Antibody Fv variants against the cadherin domain of human protocadherin gamma-B6

Target, the protocadherin gamma-B6 cadherin domain: EPIRYSIPEELAKGSVVGNLAKDLGLSVLDVSARKLRVSAEKLHFSVDAESGDLLVKNRIDREQICKERRRCELQLEAVVENPLNIFHVIVVIEDVNDHAPQF

Starting Fv: VH: EVQLVESGGGLVQPGGSLRLSCAASGYTISTYSMNWVRQAPGKGLEWVGDISAGQGFTNYNQNFKDRFTISRDKSKNTAYLQMNSLRAEDTAVYYCARTQLTPDLDRVLGYWGQGTLVTVSS VL: DIQMTQSPSSLSASVGDRVTITCRASESIDEYFGYSLNWFQQKPGKAPKLLIYSASSLQSGVPSRFSGSGSGTDFTLTISSLQPEDFATYYCHQQSLTSSAFGQGTKVEIK

Folding the sequences together gives this model.
Amino acid sequence: EPIRYSIPEELAKGSVVGNLAKDLGLSVLDVSARKLRVSAEKLHFSVDAESGDLLVKNRIDREQICKERRRCELQLEAVVENPLNIFHVIVVIEDVNDHAPQF
Amino acid sequence: EVQLVESGGGLVQPGGSLRLSCAASGYTISTYSMNWVRQAPGKGLEWVGDISAGQGFTNYNQNFKDRFTISRDKSKNTAYLQMNSLRAEDTAVYYCARTQLTPDLDRVLGYWGQGTLVTVSS
Amino acid sequence: DIQMTQSPSSLSASVGDRVTITCRASESIDEYFGYSLNWFQQKPGKAPKLLIYSASSLQSGVPSRFSGSGSGTDFTLTISSLQPEDFATYYCHQQSLTSSAFGQGTKVEIK
Repeated sequence: EPIRYSIPEELAKGSVVGNLAKDLGLSVLDVSARKLRVSAEKLHFSVDAESGDLLVKNRIDREQICKERRRCELQLEAVVENPLNIFHVIVVIEDVNDHAPQF
Repeated sequence: EVQLVESGGGLVQPGGSLRLSCAASGYTISTYSMNWVRQAPGKGLEWVGDISAGQGFTNYNQNFKDRFTISRDKSKNTAYLQMNSLRAEDTAVYYCARTQLTPDLDRVLGYWGQGTLVTVSS
Repeated sequence: DIQMTQSPSSLSASVGDRVTITCRASESIDEYFGYSLNWFQQKPGKAPKLLIYSASSLQSGVPSRFSGSGSGTDFTLTISSLQPEDFATYYCHQQSLTSSAFGQGTKVEIK
């Protein structure tokens, strides 16, 4: 099953999404030795080379990315080398008001 | 070796339905996203939609809203394009195209089939 | 959705000519999640072939006479010295996490 994280939209730059290396079963030494990276490191997420944490790199605008979708789920590839493995990671972007729905 | 083979094209009447298949070999179909791209005779390329790796989320070009559905069957290593309510303007060669990851982990359409022709005519 | 507009729609050129094709996105793509800007070549009866990815990176096996540049909304494909095998139609393409779009194509014909 793919690894899933859930974060609120507008989470601050540098916030920890989760410890990706741990959740993939990698030691912290494996992070640099096997070059753990994620897709979308260009704009939105990065991997801390020392801890293996998945970090918010730039603020995420749920409306721009997911538009009118009921659920905002982003699929990322997490990639390691030696040997090459590709893992699928899902990041759910929660609406700011999802905490307290009234029915 | 990665290979993609489309099939299921043919002549269909307006209002009809047709399901296209994209048989993949050389990899497991759920590892990378699969795209459908079409090209009407003498015209340019038009993205139809995709199905993501892993969970299989689908995205569609708004022009095809509610008429086309993308799916896949992992046990047959095959992706599908279900087309309903077909119109003459849907006449095209339909390609499936699989992403590859660039060294910077961007997704690009690096593998293509040879296409299957759909003709919508009375 | 982002719309991609290519210019020109067709051109005639001779072997050895420098050819430039432009592509404009309807809004800046470098703000989109997971974006890439790519260039494809297509010959009649064949599937498209990837030439350039990420605006300027050359795909393996593609001759160095092809180059790409640009960012934001404006992108360019250049063929520095046109060869007989380069007469084809060229497409720009944007890919993001949730969407994809091709330009209308530019047909490069022998003069």

Binder residues are marked HC (heavy chain) or LC (light chain), and unmarked residues are the target's. Numbering is sequential along each chain, not by an antibody scheme. All structures and effects come from comparing computed models, and none is measured.

The site centers on a strand running from Glu73 to Val79, flanked by residues 37–45, residues 86–90 and the helix containing Ile65. HC loops CDR-H1 and H2 lie toward Ile86 and Ile90, CDR-H3 spans Arg37 to Glu77, and LC loops CDR-L1 and L3 meet at Leu74.

Variant 1 is HC P103L + LC E31D + LC L97E. HC Pro103 hydrogen-bonds to Arg37 through the backbone, LC Glu31 grazes Leu43, His44 and Gln64, and LC Leu97 rests on Leu74. Should these mutations be made, recognition is predicted to deteriorate sharply. No reliable pose emerges. A carboxylate against nonpolar Leu74 is one plausible cost.

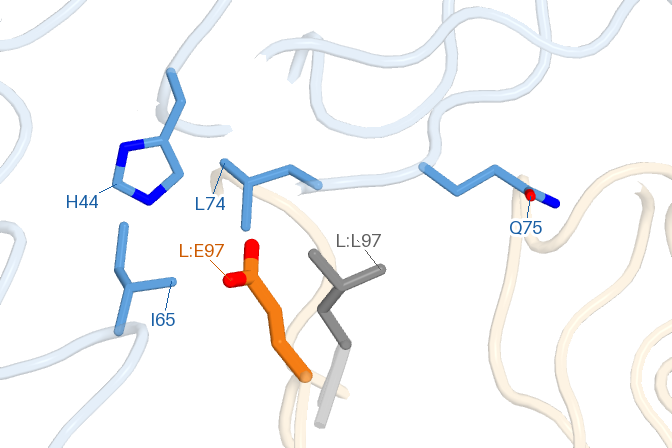
LC L97E overlaid near Ile65 and Leu74, with the old side chain gray, the new one orange and target residues blue. Only one of the repeated predictions is pictured each time, with dashes for its possible hydrogen bonds; the text follows the consensus of the predictions, so the two can differ.

Variant 2 is HC S52R + HC L105S + LC L97P. HC Ser52 brushes Gln75, HC Leu105 sits against Arg37, Val38, Ser39 and Val79, and LC Leu97 meets Leu74. Modeling suggests that this set greatly loosens binding relative to the starting design. The pose is uncertain, perhaps because both leucines give up nonpolar contact.

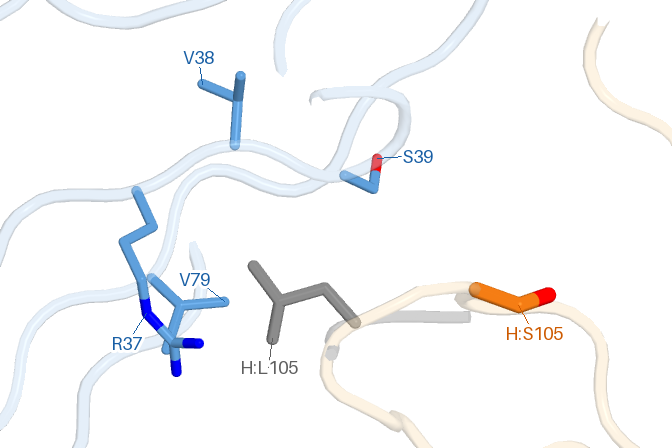
HC L105S overlaid near Arg37, Val38, Ser39 and Val79.

Variant 3 is HC L101F + HC D106R + LC Y32W. HC Leu101 leans on Glu77, HC Asp106 forms a salt bridge with Lys42, and LC Tyr32 skims Leu43, His44, Gln64 and Lys67. With these changes, the predicted hold is far weaker. The binder cannot be placed with confidence. Arginine may repel Lys42, although the larger rings could also contribute.

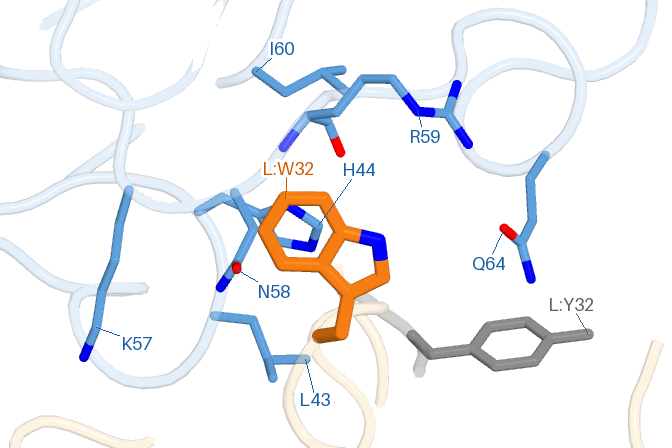
LC Y32W overlaid near Leu43, His44 and Gln64.

Variant 4 is HC Q55E + HC L105K + LC L97M. HC Gln55 contacts Pro2 and Ile90, HC Leu105 the Val38/Val79 patch, and LC Leu97 the side chain of Leu74. Predicted affinity is severely compromised. No dependable complex is found, possibly because charges arrive at largely nonpolar contacts, one beside the like-charged Arg37.

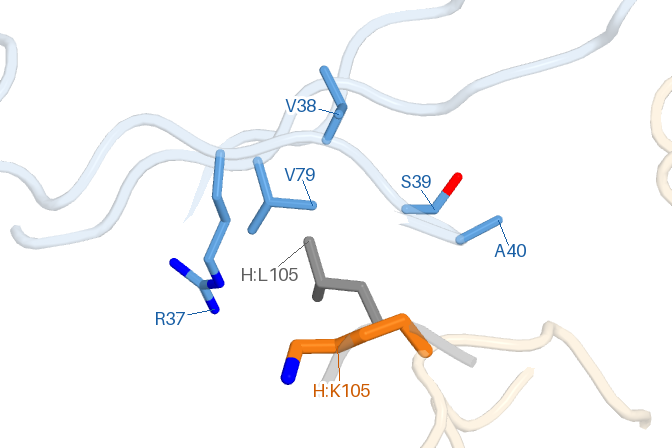
HC L105K beside Arg37, Val38 and Val79.

Variant 5 is HC F57M + HC D106N + LC Y32N + LC F33Y. HC Phe57 lies on Glu73 and Ile90, HC Asp106 pairs with Lys42, and LC Tyr32 skirts Leu43. LC Phe33 nestles among Ala40, His44, Phe45, Ile65, Leu74 and Leu76. All told, the variant is expected to bind much more weakly. Its placement is unresolved, but that mostly nonpolar pocket may tolerate a hydroxyl poorly.

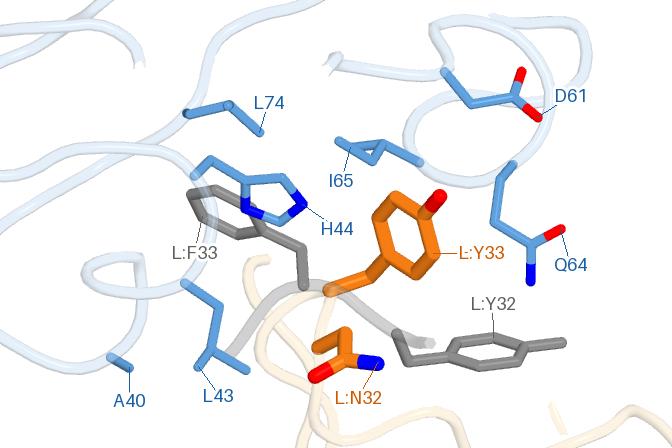
LC F33Y + LC Y32N near Leu43, His44, Ile65 and Leu74.

Variant 6 is HC S52A + HC L101Y + LC F33M. The original residues respectively graze Gln75, contact Glu77 and occupy the pocket beside Ile65. With these mutations, recognition should deteriorate markedly in the model. No clear pose results. Flexible methionine may fill the pocket less well than a rigid ring.

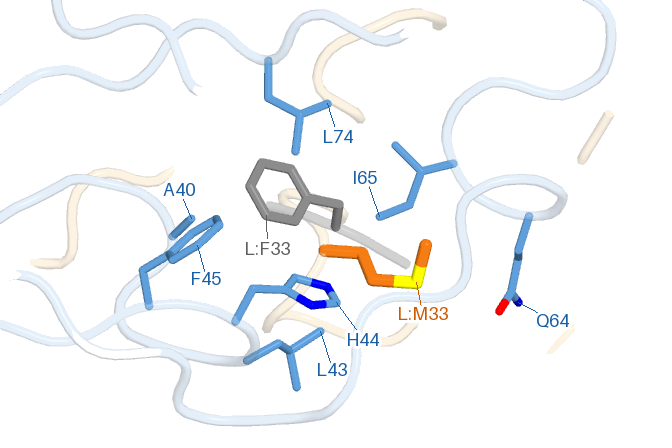
LC F33M overlaid near His44, Phe45, Ile65 and Leu74.

Variant 7 is HC T31S + HC G54H + LC D30Y. HC Thr31 lightly touches His88, HC Gly54 brushes Gln75 and His88, and LC Asp30 just reaches Leu43. The model suggests much looser binding. The pose is unreliable, which such slight contacts do not explain. Replacing glycine might strain CDR-H2.

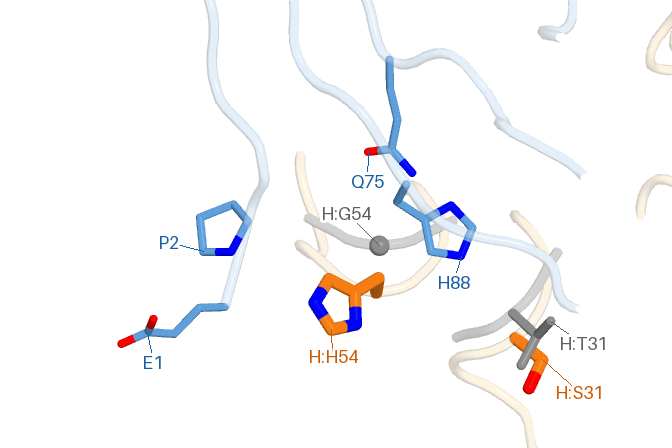
HC G54H + HC T31S near Gln75 and His88.

Variant 8 is HC L101I + HC D106G + LC Y32W + LC F33M. These replace the contact with Glu77, the bridge to Lys42, a light touch on Leu43 and the ring beside Ile65. The binder is predicted to hold far less firmly and finds no settled position. Losing bridge and ring together may be responsible.

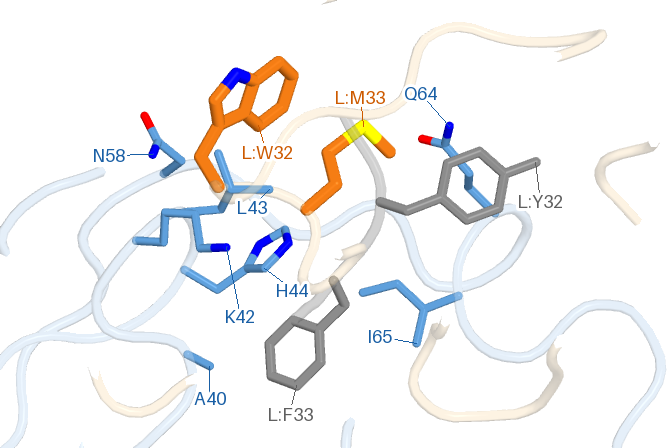
LC Y32W + LC F33M overlaid near Leu43, His44 and Ile65.

Variant 9 is HC D106L + LC Y32M + LC F33L. HC Asp106 bridges to Lys42, LC Tyr32 skims Leu43 and His44, and LC Phe33 fills its pocket. Predicted affinity is essentially unaltered, and the starting design is retained. The pose differs, with HC Leu106 making no steady contact and LC Met32 lying against Leu43 and His44. LC Leu33 meets Ile65, Arg69 and Leu74 and forms a backbone hydrogen bond with Gln75. These contacts may offset the lost bridge.

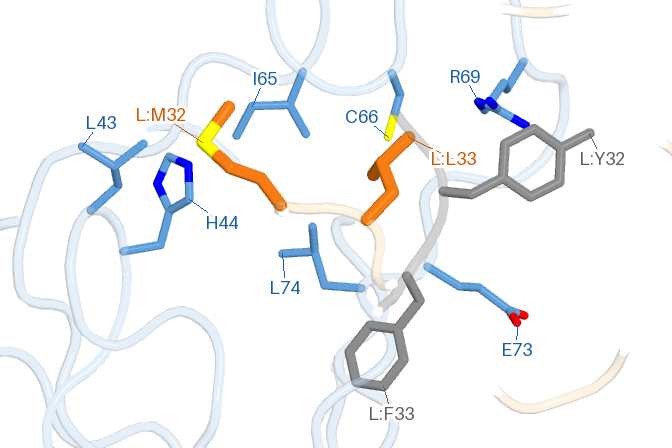
LC F33L + LC Y32M near Leu43, His44, Ile65 and Leu74, with the old binder overlaid.

Variant 10 is HC T58N + HC N59Q + HC L105S. HC Thr58 has no steady contact, HC Asn59 grazes Arg69, and HC Leu105 covers Val38 and Val79. Overall, computed binding is much weaker, with no trustworthy pose. Serine is probably too small and polar for the valine patch.

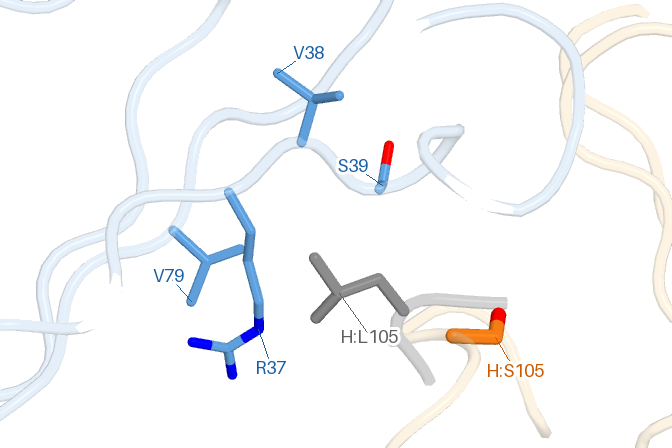
HC L105S beside Arg37, Val38, Ser39 and Val79.

Variant 11 is HC P103S + LC A55V + LC T98F. HC Pro103 bonds to Arg37, LC Ala55 has no steady contact, and LC Thr98 brushes Ile65 and Arg69. Should these mutations be made, recognition is predicted to improve, so this becomes the best design so far. LC Phe98 settles against Ile65, Cys66, Arg69 and Leu74. HC Ser103 keeps the backbone bond, LC Val55 makes no steady contact, and LC Tyr35 loses a backbone hydrogen bond to Lys42. Burial of nonpolar surface by the new ring is a likely contributor, though not tested alone.

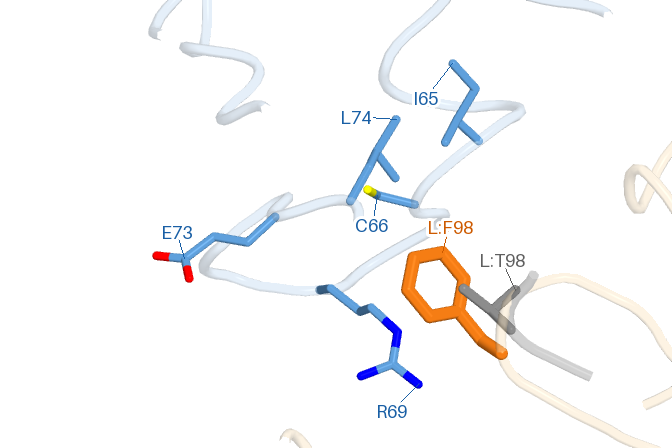
LC T98F beside Ile65, Cys66, Arg69 and Leu74.

Variant 12 is HC F57L + HC L105S + LC F98S. HC Phe57 lies on Glu73 and Gln75, HC Leu105 on the valine patch, and LC Phe98 between Ile65 and Leu74. Modeling suggests far looser binding than for variant 11. The pose is indeterminate, plausibly because three nonpolar contacts shrink at once.

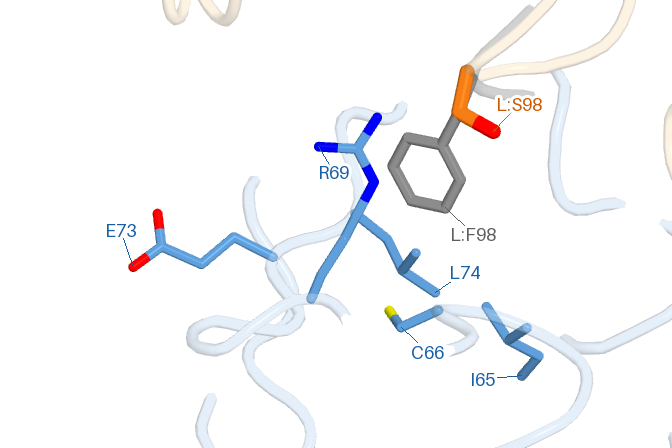
LC F98S overlaid near Ile65, Cys66, Arg69 and Leu74.

Variant 13 is HC T31S + HC G54N + HC D106K. HC Thr31 grazes Ile86 and His88, HC Gly54 grazes His88, and HC Asp106 pairs with Lys42. With this set, the predicted hold is much weaker and no convincing pose appears. Lysine facing Lys42 may repel it, although the CDR-H1 and H2 positions changed in variant 7 are altered too.

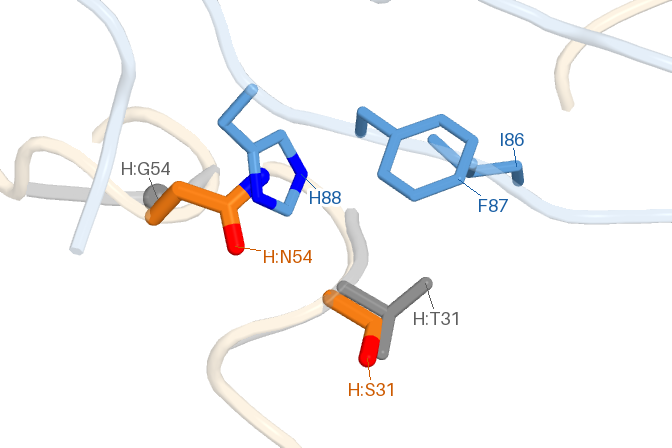
HC G54N + HC T31S overlaid near Ile86, Phe87 and His88.

Variant 14 is HC S52R + HC G54D + HC F57E + HC R107W. HC Ser52 brushes Gln75, HC Gly54 brushes His88, and HC Phe57 covers Glu73 and Gln75. HC Arg107 hydrogen-bonds to the Gln75 backbone and forms a salt bridge with Glu77. Computed affinity is heavily compromised. HC Trp107 contacts and hydrogen-bonds to Glu77, and HC Asp54 meets His88, but HC Arg52 and HC Glu57 only skim Gln75. The contacts of HC Tyr32 with Ile86, HC Leu101 with Glu77 and HC Ser103 with Arg37 disappear. The new contacts seemingly cannot replace these, the salt bridge and the phenyl ring.

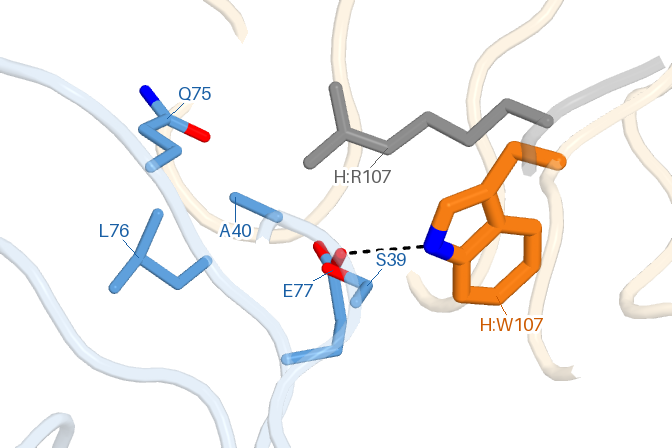
HC R107W beside Ser39, Gln75 and Glu77.

Variant 15 is HC M34L + HC A53S + HC S103P + LC L97F. HC Met34 has no steady contact, HC Ala53 grazes Gln75, Glu77 and His88, HC Ser103 bonds to Arg37, and LC Leu97 rests on Leu74. All told, it is predicted to bind more strongly and becomes the best design so far. HC Ser53 hydrogen-bonds to Glu77, and LC Phe97 reaches Leu76 as well as Leu74. The restored HC Pro103 keeps the Arg37 bond, while HC Leu34 makes no steady contact. HC Thr31 now meets Ile86, HC Ser52 meets Gln75, and HC Gln55 trades its Pro2 contact for a backbone hydrogen bond to Gln75. The added hydroxyl and wider nonpolar coverage may both help.

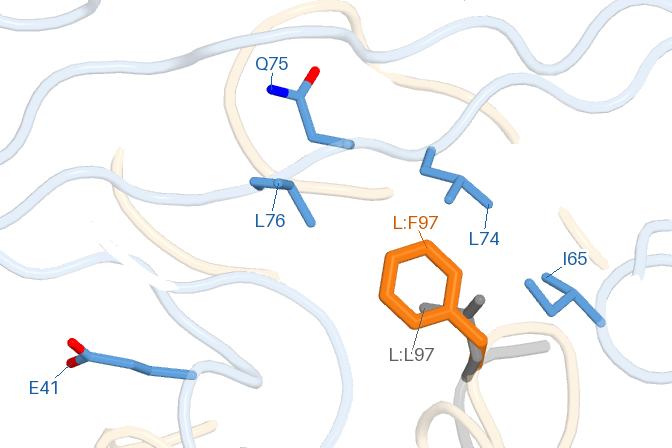
LC L97F beside Ile65, Leu74 and Leu76.

Variant 16 is HC Y32F + HC G54A + HC D106E + LC E27W. HC Tyr32 rests on Ile86, HC Gly54 skims Gln75 and His88, HC Asp106 bridges to Lys42, and LC Glu27 has no steady contact. With these mutations, recognition is expected to deteriorate greatly. The pose shifts, bringing HC Phe32 onto Leu84 and Ile86, HC Ala54 onto Phe87 and LC Trp27 onto Arg69. HC Glu106 merely grazes Glu77, and HC Thr31 leaves Ile86 and His88 for Leu84. Despite the conserved charge, the salt bridge is lost, suggesting that geometry matters too.

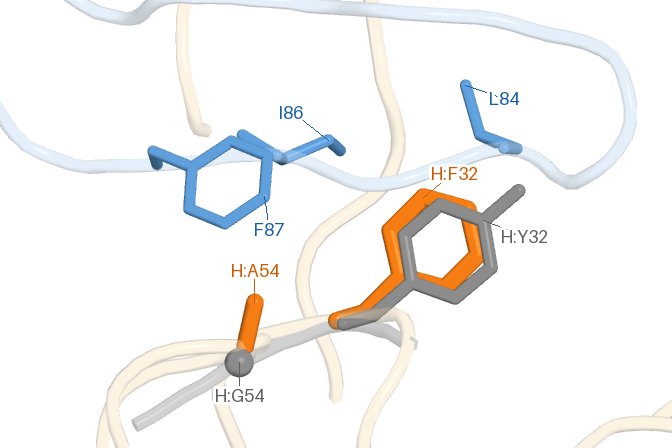
HC Y32F + HC G54A near Leu84, Ile86 and Phe87, with the old binder overlaid.

Variant 17 is HC D106T + LC Y35L + LC F98Y. HC Asp106 pairs with Lys42, LC Tyr35 brushes Leu43 and Lys67, and LC Phe98 covers Ile65, Cys66, Arg69 and Leu74. The modeled complex suggests far looser binding than for variant 15. In a shifted pose, HC Thr106 and LC Leu35 lack steady contacts, LC Tyr98 only grazes Gln75, and HC Thr31 loses Ile86 and His88. The missing charge and a hydroxyl on the buried ring may both contribute.

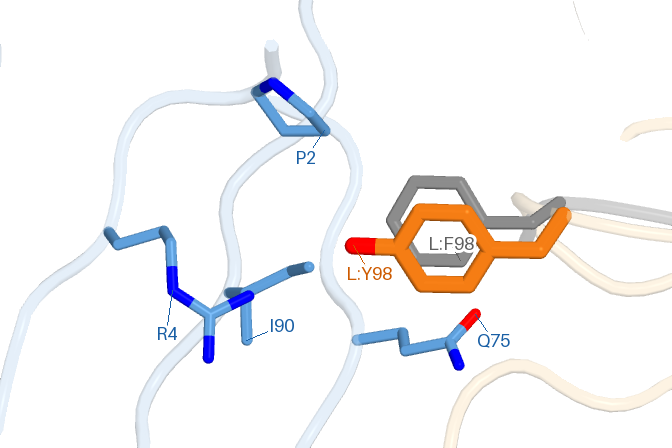
LC F98Y near Pro2, Gln75 and Ile90, with the old binder overlaid.

Variant 15 is the best design overall, with a confidently modeled interface and predicted binding far better than at the start. It carries HC M34L + HC A53S + LC A55V + LC L97F + LC T98F.

Final Fv: VH: EVQLVESGGGLVQPGGSLRLSCAASGYTISTYSLNWVRQAPGKGLEWVGDISSGQGFTNYNQNFKDRFTISRDKSKNTAYLQMNSLRAEDTAVYYCARTQLTPDLDRVLGYWGQGTLVTVSS VL: DIQMTQSPSSLSASVGDRVTITCRASESIDEYFGYSLNWFQQKPGKAPKLLIYSVSSLQSGVPSRFSGSGSGTDFTLTISSLQPEDFATYYCHQQSFFSSAFGQGTKVEIK

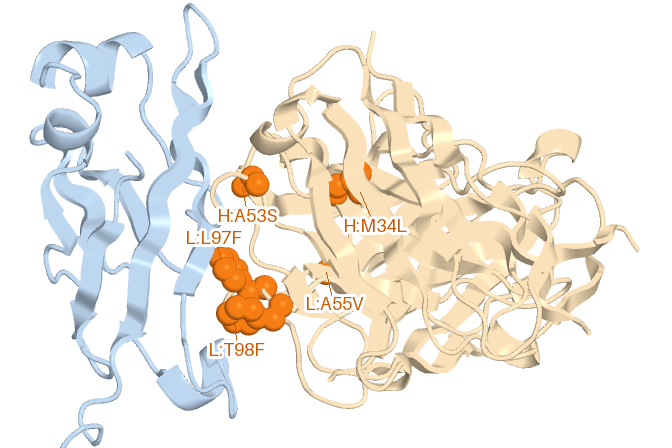
The final complex, with the target pale blue, the binder pale orange and side chains that differ from the start as orange spheres.

Because mutations come in groups, preferences at single positions are inferences. The predictions favor phenylalanines at LC 33, 97 and 98 over the nonpolar surface around Ile65 and Leu74, leucine at HC 105 against Val38 and Val79, and aromatic rings at HC 32 and 57 against Ile86 and Ile90. Among polar contacts, they favor serine at HC 53 and arginine at HC 107 toward Glu77, and aspartate at HC 106 toward Lys42, although variant 9 manages without it in another pose. The backbone bond to Arg37 persists with either proline or serine at HC 103. The predictions disfavor small or charged replacements for HC Leu105, positive charge at HC 106, any tested replacement of HC Gly54, and added hydroxyls on the rings at LC 33 and 98.